Designing a nanobody against a Microbacterium HIT family protein

The target was a HIT family protein from Microbacterium, or possibly one domain of it. The site combined loops and strands near its N-terminus with a helical stretch near its C-terminus.

Target sequence: MCADAHLPENEHSTLFATTATSYVRLARNQEHPGYCLVILREHVTDMTSLNPDHLARFWADVQLAGRAIGEAFHPKKVDYLVMGHRMPHLHCHLLPQHANDDPHRNVNIADGPTYLVPDAFDDAVAALTRAWASATATS

Starting nanobody: QVQLQESGGGLVQPGGSLRLSCAASGSSISNYLMGWYRQPPGKQREWVATIDPDGIPFYADSVKGRFAISRDNAKNTVYLQMNDLKPEDTAVYYCNAFRGGRHSWGQGTQVTVSS

Structure prediction before any mutation:
């Protein structure tokens, strides 16, 4: 994840946006449609070691990713999860909950995996790319 | 769709230098992740370097410190400066543009490092 976050594709995800601060990627596991990752460019393992401006930029990128997911997938809600016990490099999981999901079951990064057929995945990447452009223009 | 044309390949001795150019047409590259890949004889294509829209470069370990990728969005062109070339750098070098889940590839330029 850390060494490959800048590449177009890796085993786990595909890049659809970059900022000065972050990589933004669509996960291959689409058990929760629209599941994305925002990955800090700098190798930092704990957000408390970032200065306030750097931290604010990271969370602004997360906010923009959430807007892009909203436009492309129309989830009921997005869960935002920062963990690090398996991958300590700072990143946020954006896990959408959809209207058809059980409202009494928490969304989990371990759910699935469910993989889209290649054309559907590529369409999702293209849709997020457009939604990201729209979200950045509105800011 | 962006179209890419590489140039600057050739034959060079070990320790020598080459500068590859990738001229883009059909679209501006300013929003693209641009990159260089190479295919050594008899091997699969491998990643060499990328440069994002903000100009931040990344390199494979095998070329780090010897190669430098750059972009000139005004000229719609990407460069790869290759220094201290080694025989293992012999390959066809491909320019790549990536956006929206789609790759665009050039036709490639041959680099041969031989004494």
């Amino acid at each position: 994840m850390c060494a490959d976050a800048h590449l177009p594709e890796n085993e786990h995800s595909t890049l659809f946006a970059t900022t000065a601060t972050s990589y933004v990627r669509l996960a291959r596991n689409q058990e929760h449609p629209g599941y994305c990752l925002v990955i800090l460019r700098e190798h930092v393992t704990d957000m408390t070691s970032l200065n306030p401006d750097h931290l604010a930029r990271f969370w602004a990128d997360v906010q923009l990713a959430g807007r892009a997911i909203g436009e492309a997938f129309h989830p009921k809600k997005v869960d935002y999860l920062v963990m690090g016990h398996r991958m300590p490099h700072l990143h946020c999981h954006l896990l959408p909950q959809h209207a058809n999901d059980d409202p009494h079951r928490n969304v989990n990064i371990a759910d699935g995996p469910t993989y889209l057929v290649p054309d559907a995945f590529d369409d999702a990447v293209a849709a997020l790319t457009r939604a990201w452009a729209s979200a950045t223009a509105t800011s | 769709q962006v179209q890419l044309q590489e140039s600057g390949g050739g034959l060079v001795q070990p320790g020598g230098s080459l500068r590859l150019s990738c001229a883009a047409s059909g679209s501006s590259i300013s929003n693209y992740l641009m990159g260089w890949y190479r295919q050594p004889p008899g091997k699969q294509r491998e990643w060499v370097a990328t440069i994002d829209p903000d100009g931040i470069p990344f390199y494979a370990d095998s070329v780090k410190g010897r190669f430098a990728i750059s972009r000139d969005n005004a000229k719609n062109t990407v460069y790869l400066q290759m220094n201290d070339l080694k025989p293992e750098d012999t390959a066809v070098y491909y320019c790549n543009a990536f956006r929206g889940g789609r790759h665009s590839w050039g036709q490639g330029t041959q680099v041969t490092v031989s004494s």

Every structure and outcome here was computed, and none was confirmed by experiment. Each step changed the parent sequence, meaning the best design up to that point.

1. R to V at position 99, in CDR3, was predicted to bind far more weakly than the parent sequence. The arginine had rested against target T129, which a short, branched valine may have been unable to reach. The variant had no reliable pose, so its contacts were unknown.

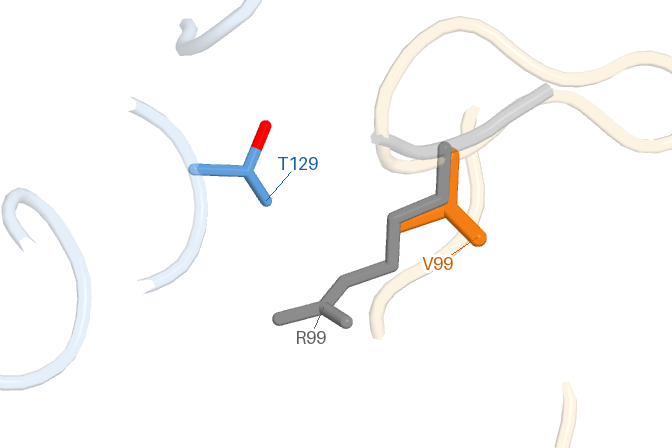
R to V at position 99 beside target T129, with the old side chain gray, the new one orange and target residues blue. These views use one predicted model apiece and draw its polar contacts as dashes; only those that persist from model to model count as bonds in the text.

2. For L to F at position 33 (CDR1) with I to T at position 56 (CDR2), binding was expected to fall sharply. The leucine had packed against target P8 and the isoleucine against target R41. No dependable pose emerged, and this pair alone could not separate added bulk at 33 from lost nonpolar surface at 56.

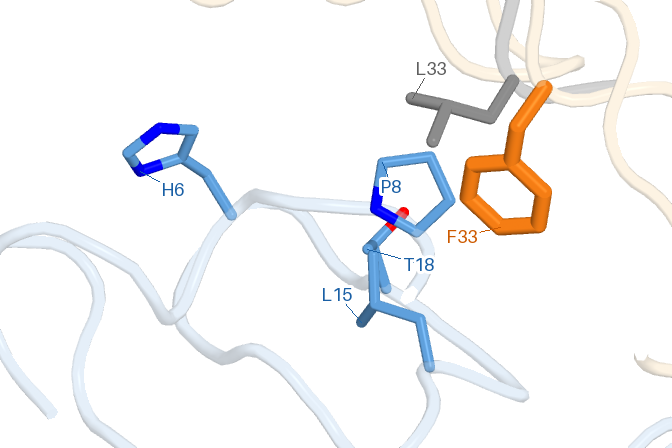
L to F at position 33, with target H6, P8, L15 and T18.

3. Owing to D to G at position 52, in CDR2, the modelled complex weakened. The aspartate had formed a salt bridge with target R41. Glycine has no side chain to pair with that charge, a likely reason for the loss, although the variant's placement was uncertain.

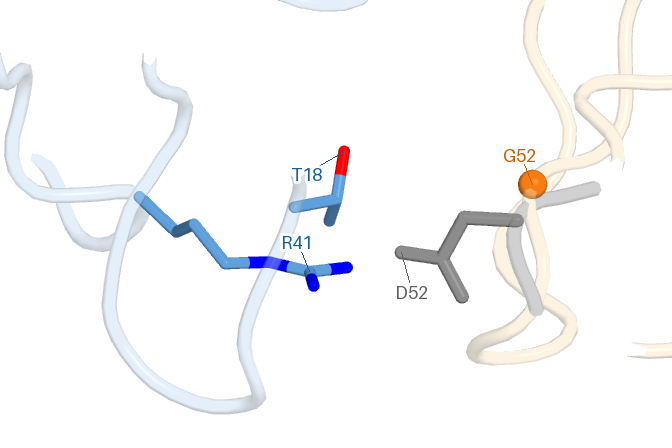
D to G at position 52, with target T18 and R41.

4. Adding I to Q at position 56 and G to F at position 101 (CDR3) was predicted to make binding much weaker. The isoleucine had lain against target R41, while the glycine only grazed target V125. Polarity at 56 or a large ring beside the helix could have been responsible, but there was no trustworthy pose to judge from.

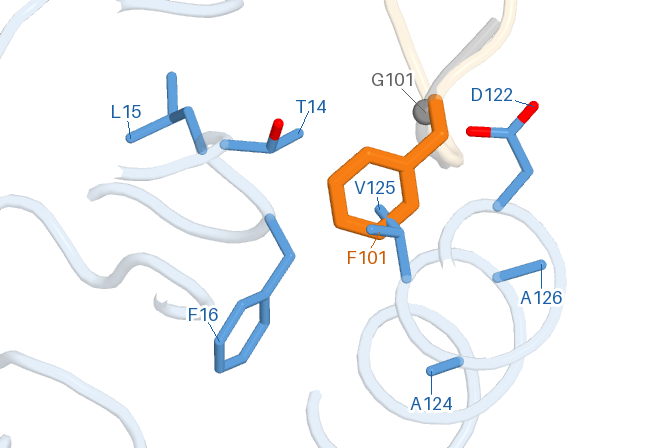
G to F at position 101, laid onto the earlier design's pose near target L15, F16 and V125.

5. In simulations of the complex, L to F at position 33 alone bound far less favorably than the parent sequence. Leucine's contact with target P8 gave way to an uncertain pose, suggesting that the space beside the proline was too tight for a rigid aromatic ring. This change was enough to account for step 2, leaving the threonine's effect unknown.

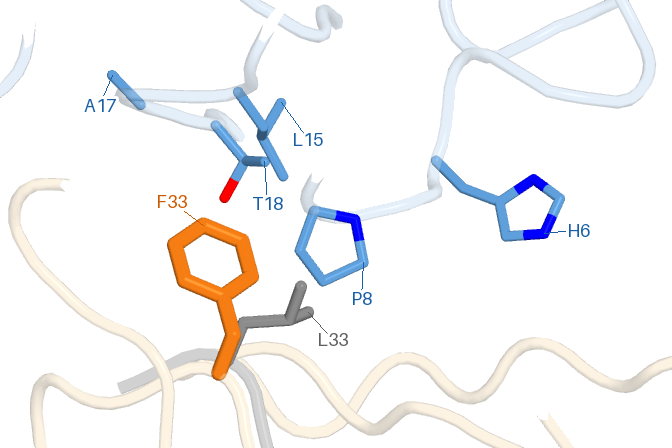
L to F at position 33, with target H6, P8, L15, A17 and T18.

6. The variant with R to Q at position 99 was expected to show weaker binding than the parent sequence. Glutamine is polar, but shorter than the arginine that met target T129, and uncharged. Either difference might have mattered, and the new contacts could not be assigned.

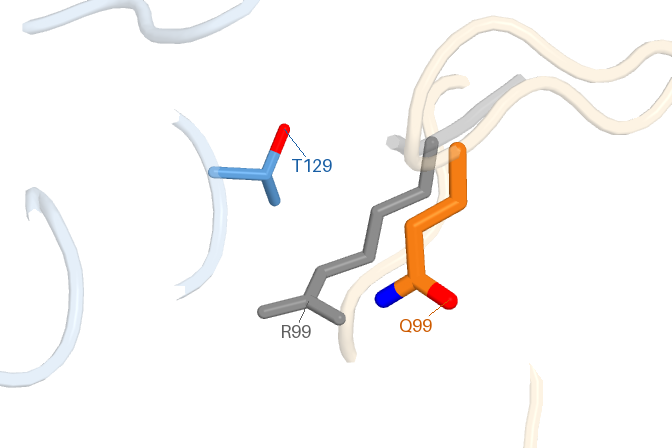
R to Q at position 99, with target T129.

7. For R to K at position 99, predicted binding fell. Lysine kept the positive charge yet gave no convincing pose. Taken with valine and glutamine, this suggested that packing against target T129 depended on arginine's reach or its flat guanidinium group.

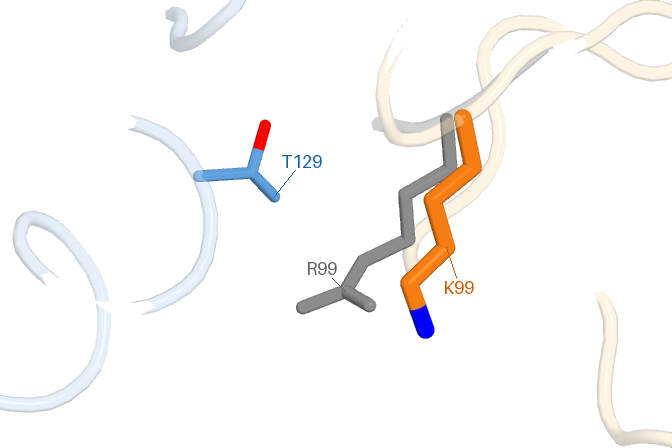
R to K at position 99, with target T129.

8. With F to W at position 98 and G to Q at position 100, both in CDR3, the computed complex weakened greatly. The phenylalanine had sat against target P8 and L15, and the glycine had skimmed target D122, V125, A126 and T129. Both changes added bulk, so crowding was plausible, but the pose was unresolved and neither was tested alone.

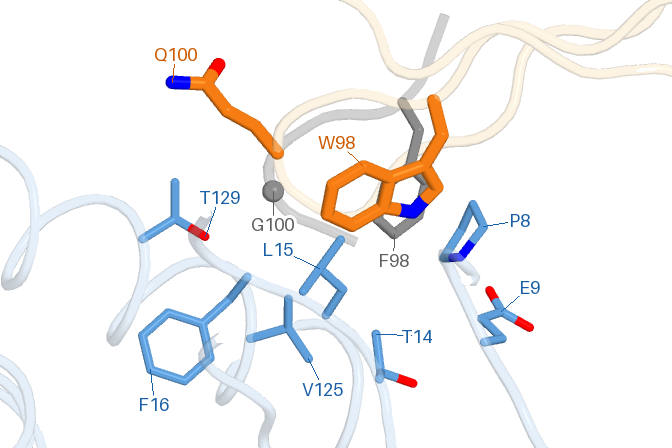
F to W at position 98 and G to Q at position 100, with target P8, L15, V125 and T129.

9. Putting F to R at position 58 into CDR2 was predicted to make binding much tighter. The phenylalanine had packed against target H6 and Y23. Arginine kept the H6 contact and hydrogen bonded to Y23, so this partly polar patch seemed to suit a long side chain with a donor at its tip. The variant became the parent sequence.

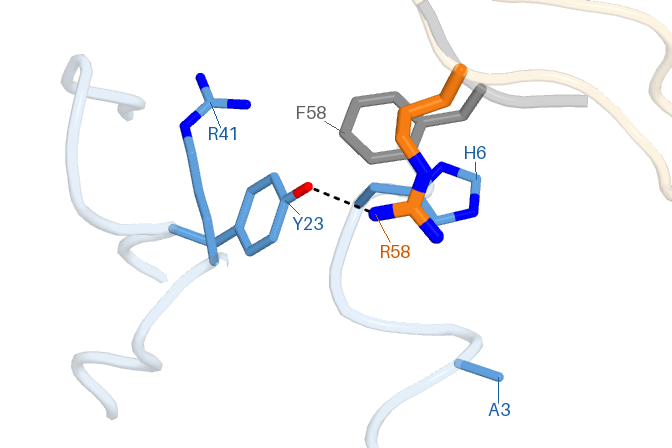
F to R at position 58, with target A3, H6, Y23 and R41.

10. In simulations, D to N at position 52 bound far less favorably than the parent sequence. Asparagine nearly matches aspartate in shape but cannot form the salt bridge to target R41. The variant could not be placed reliably, but the comparison pointed to charge as the important feature.

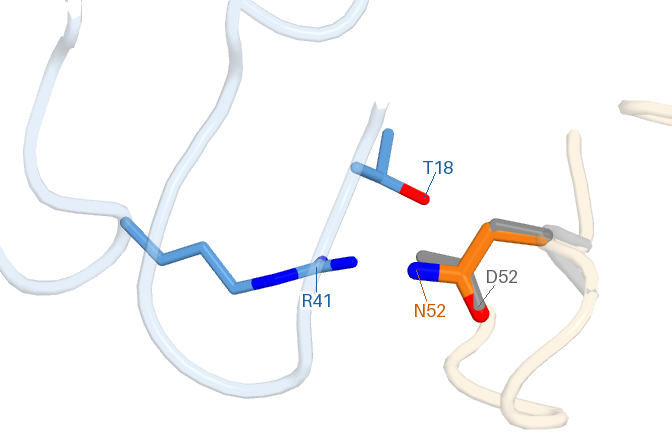
D to N at position 52, laid onto the earlier design's pose near target T18 and R41.

11. N to L at position 31 (CDR1) with T to S at position 50 (CDR2) was predicted to bind more strongly than the parent sequence. Position 31 had no consistent target contact before or after, and serine gave up threonine's faint touch on target H6. Binder R58 also lost its hydrogen bond to target Y23, so the contacts did not explain the gain. Both changes were carried forward, their separate effects unknown.

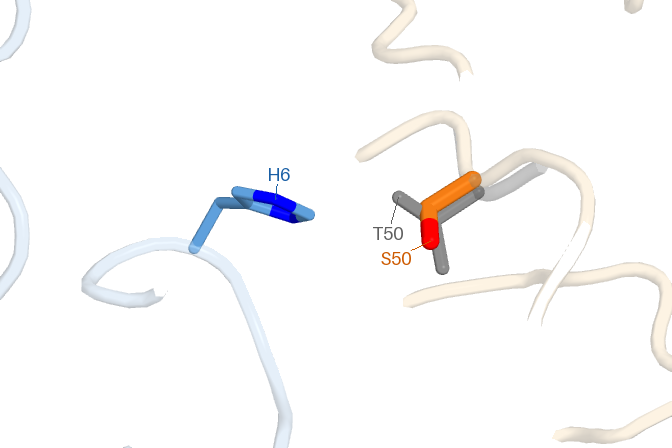
T to S at position 50, with target H6.

12. For D to S at position 52, binding was expected to drop steeply. Serine's small, neutral hydroxyl apparently could not replace the salt bridge to target R41, and no clear pose was found. Like glycine and asparagine, it removed the negative charge.

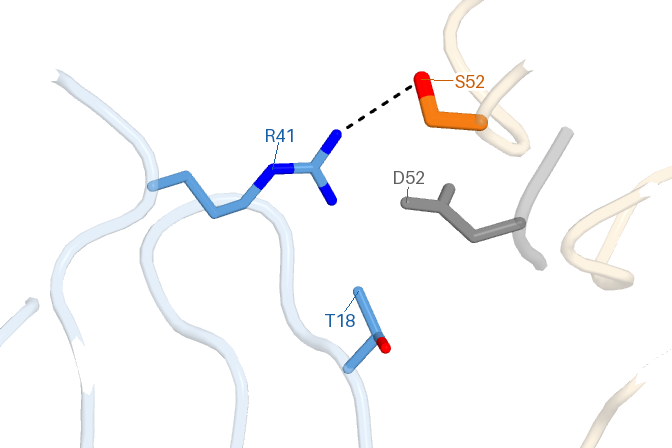
D to S at position 52, with target T18 and R41.

13. Owing to D to Q at position 54, in CDR2, the modelled complex strengthened. The aspartate had hydrogen bonded to the backbone of target A20 in the starting design, but by now only brushed target T18, T19, A20 and R41. Glutamine packed against T18 and T19 and hydrogen bonded to R41 and to the side chain and backbone of T18. Its extra length and an amide able to both donate and accept probably helped. Binder R58 also regained its bond to target Y23, and the change was kept.

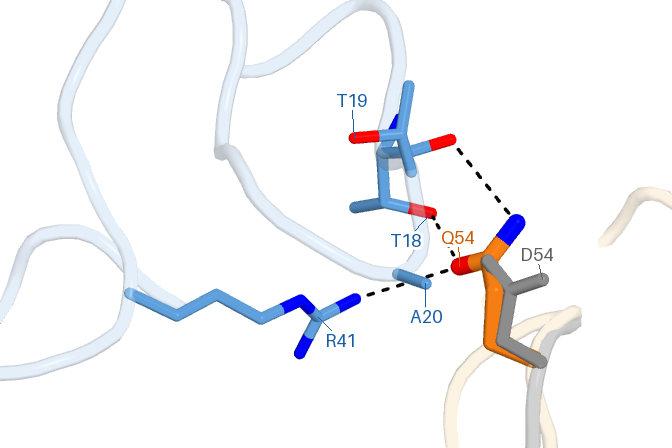
D to Q at position 54, with target T18, T19, A20 and R41.

14. Adding H to V at position 103, in CDR3, was predicted to make binding far weaker. The histidine had packed against target P8 and E9 and hydrogen bonded to E9. Valine offers neither a flat ring nor a polar group, which may be why no credible pose remained.

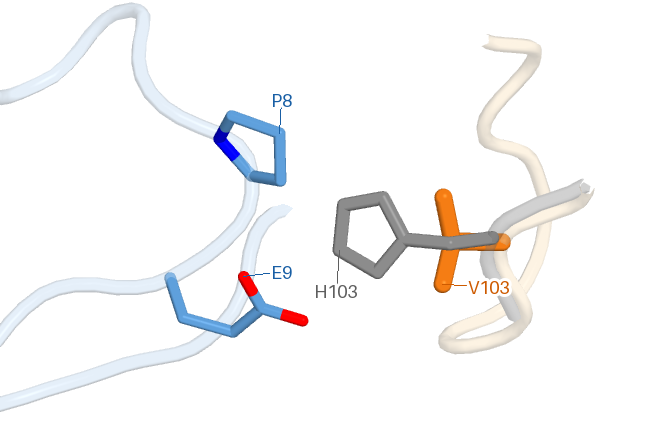
H to V at position 103, laid onto the earlier design's pose near target P8 and E9.

15. In simulations, G to A at position 100 bound about as favorably as the parent sequence. Glycine had lightly touched target V125, A126 and T129, whereas alanine packed against A126 and T129. There seemed to be room for a methyl group but little benefit from it, so glycine stayed.

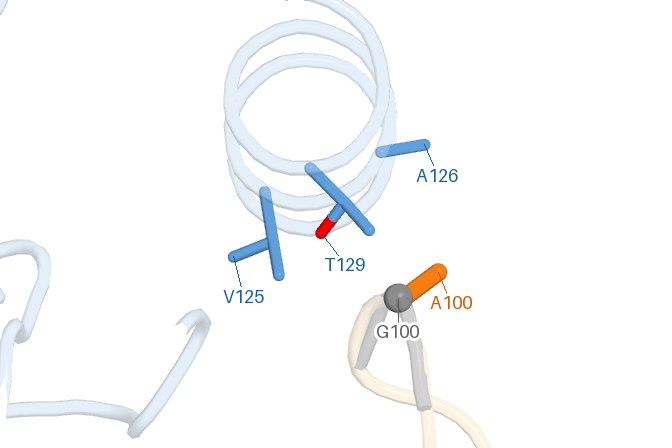
G to A at position 100, with target V125, A126 and T129.

16. L to Y at position 33 with R to L at position 58 was expected to bind much more weakly than the parent sequence. Tyrosine put a ring where leucine had met target P8, and leucine at 58 could not copy arginine's hydrogen bond to target Y23. Either could have hurt, and the pose was too uncertain to tell.

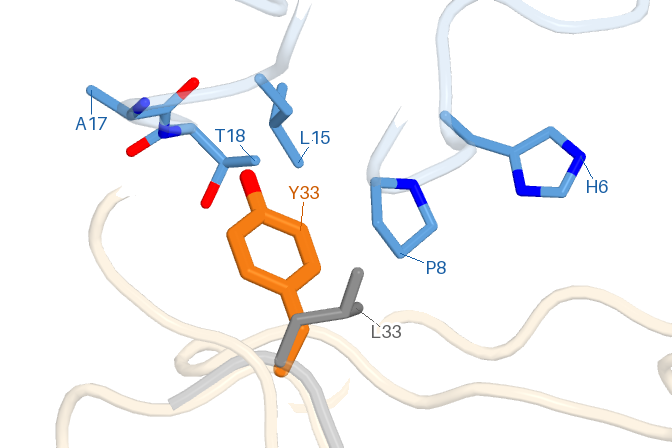
L to Y at position 33, laid onto the earlier design's pose near target H6, P8 and L15.

17. For L to F at position 33 with G to Q at position 100, computed binding fell sharply. Larger side chains replaced the leucine on target P8 and the glycine beside target V125, A126 and T129, leaving no dependable pose. The phenylalanine had been damaging alone in step 5, so the glutamine's share remained unclear.

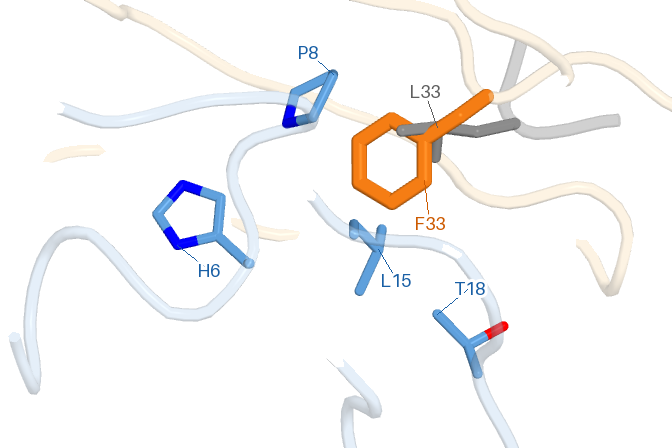
L to F at position 33, with target H6, P8, L15 and T18.

The best design came from step 13. It carried N to L at position 31, T to S at position 50, D to Q at position 54 and F to R at position 58. Its predicted binding was far better than the starting nanobody's, and its interface was modelled with confidence.

Final nanobody: QVQLQESGGGLVQPGGSLRLSCAASGSSISLYLMGWYRQPPGKQREWVASIDPQGIPRYADSVKGRFAISRDNAKNTVYLQMNDLKPEDTAVYYCNAFRGGRHSWGQGTQVTVSS

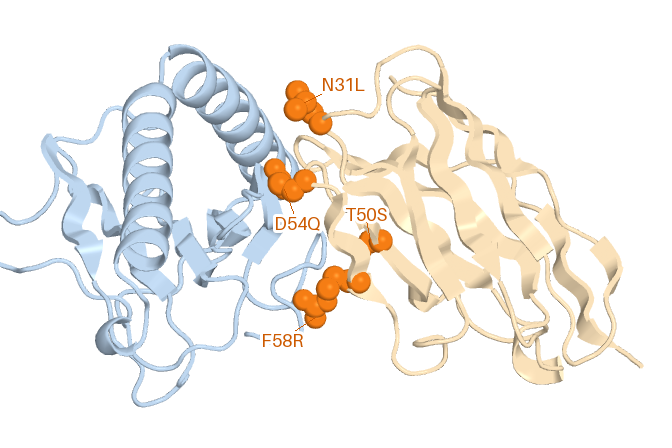
The whole final complex, with the target pale blue, the binder pale orange and side chains that differ from the start as orange spheres.

Against this target, the predictions favored a largely polar CDR2: a negative charge at binder position 52 for target R41, glutamine at 54 for target T18, T19 and R41, and arginine at 58 for target H6 and Y23. Around target P8 they favored binder L33, F98 and H103, with the histidine also bonding to target E9. At the helix they preferred arginine at binder position 99 and accepted glycine or alanine at 100. Binder I56 against target R41 and framework W47 against target H6 and L7 completed the interface, though neither was probed alone. Binder L31 and S50 helped as a pair, for no evident reason.

The changes to avoid, by these predictions, were neutralizing position 52, replacing arginine at 99 even with lysine, and putting phenylalanine at 33 or valine at 103. Tyrosine at 33 and larger residues at 98, 100 and 101 were also suspect, but were tried only alongside other changes.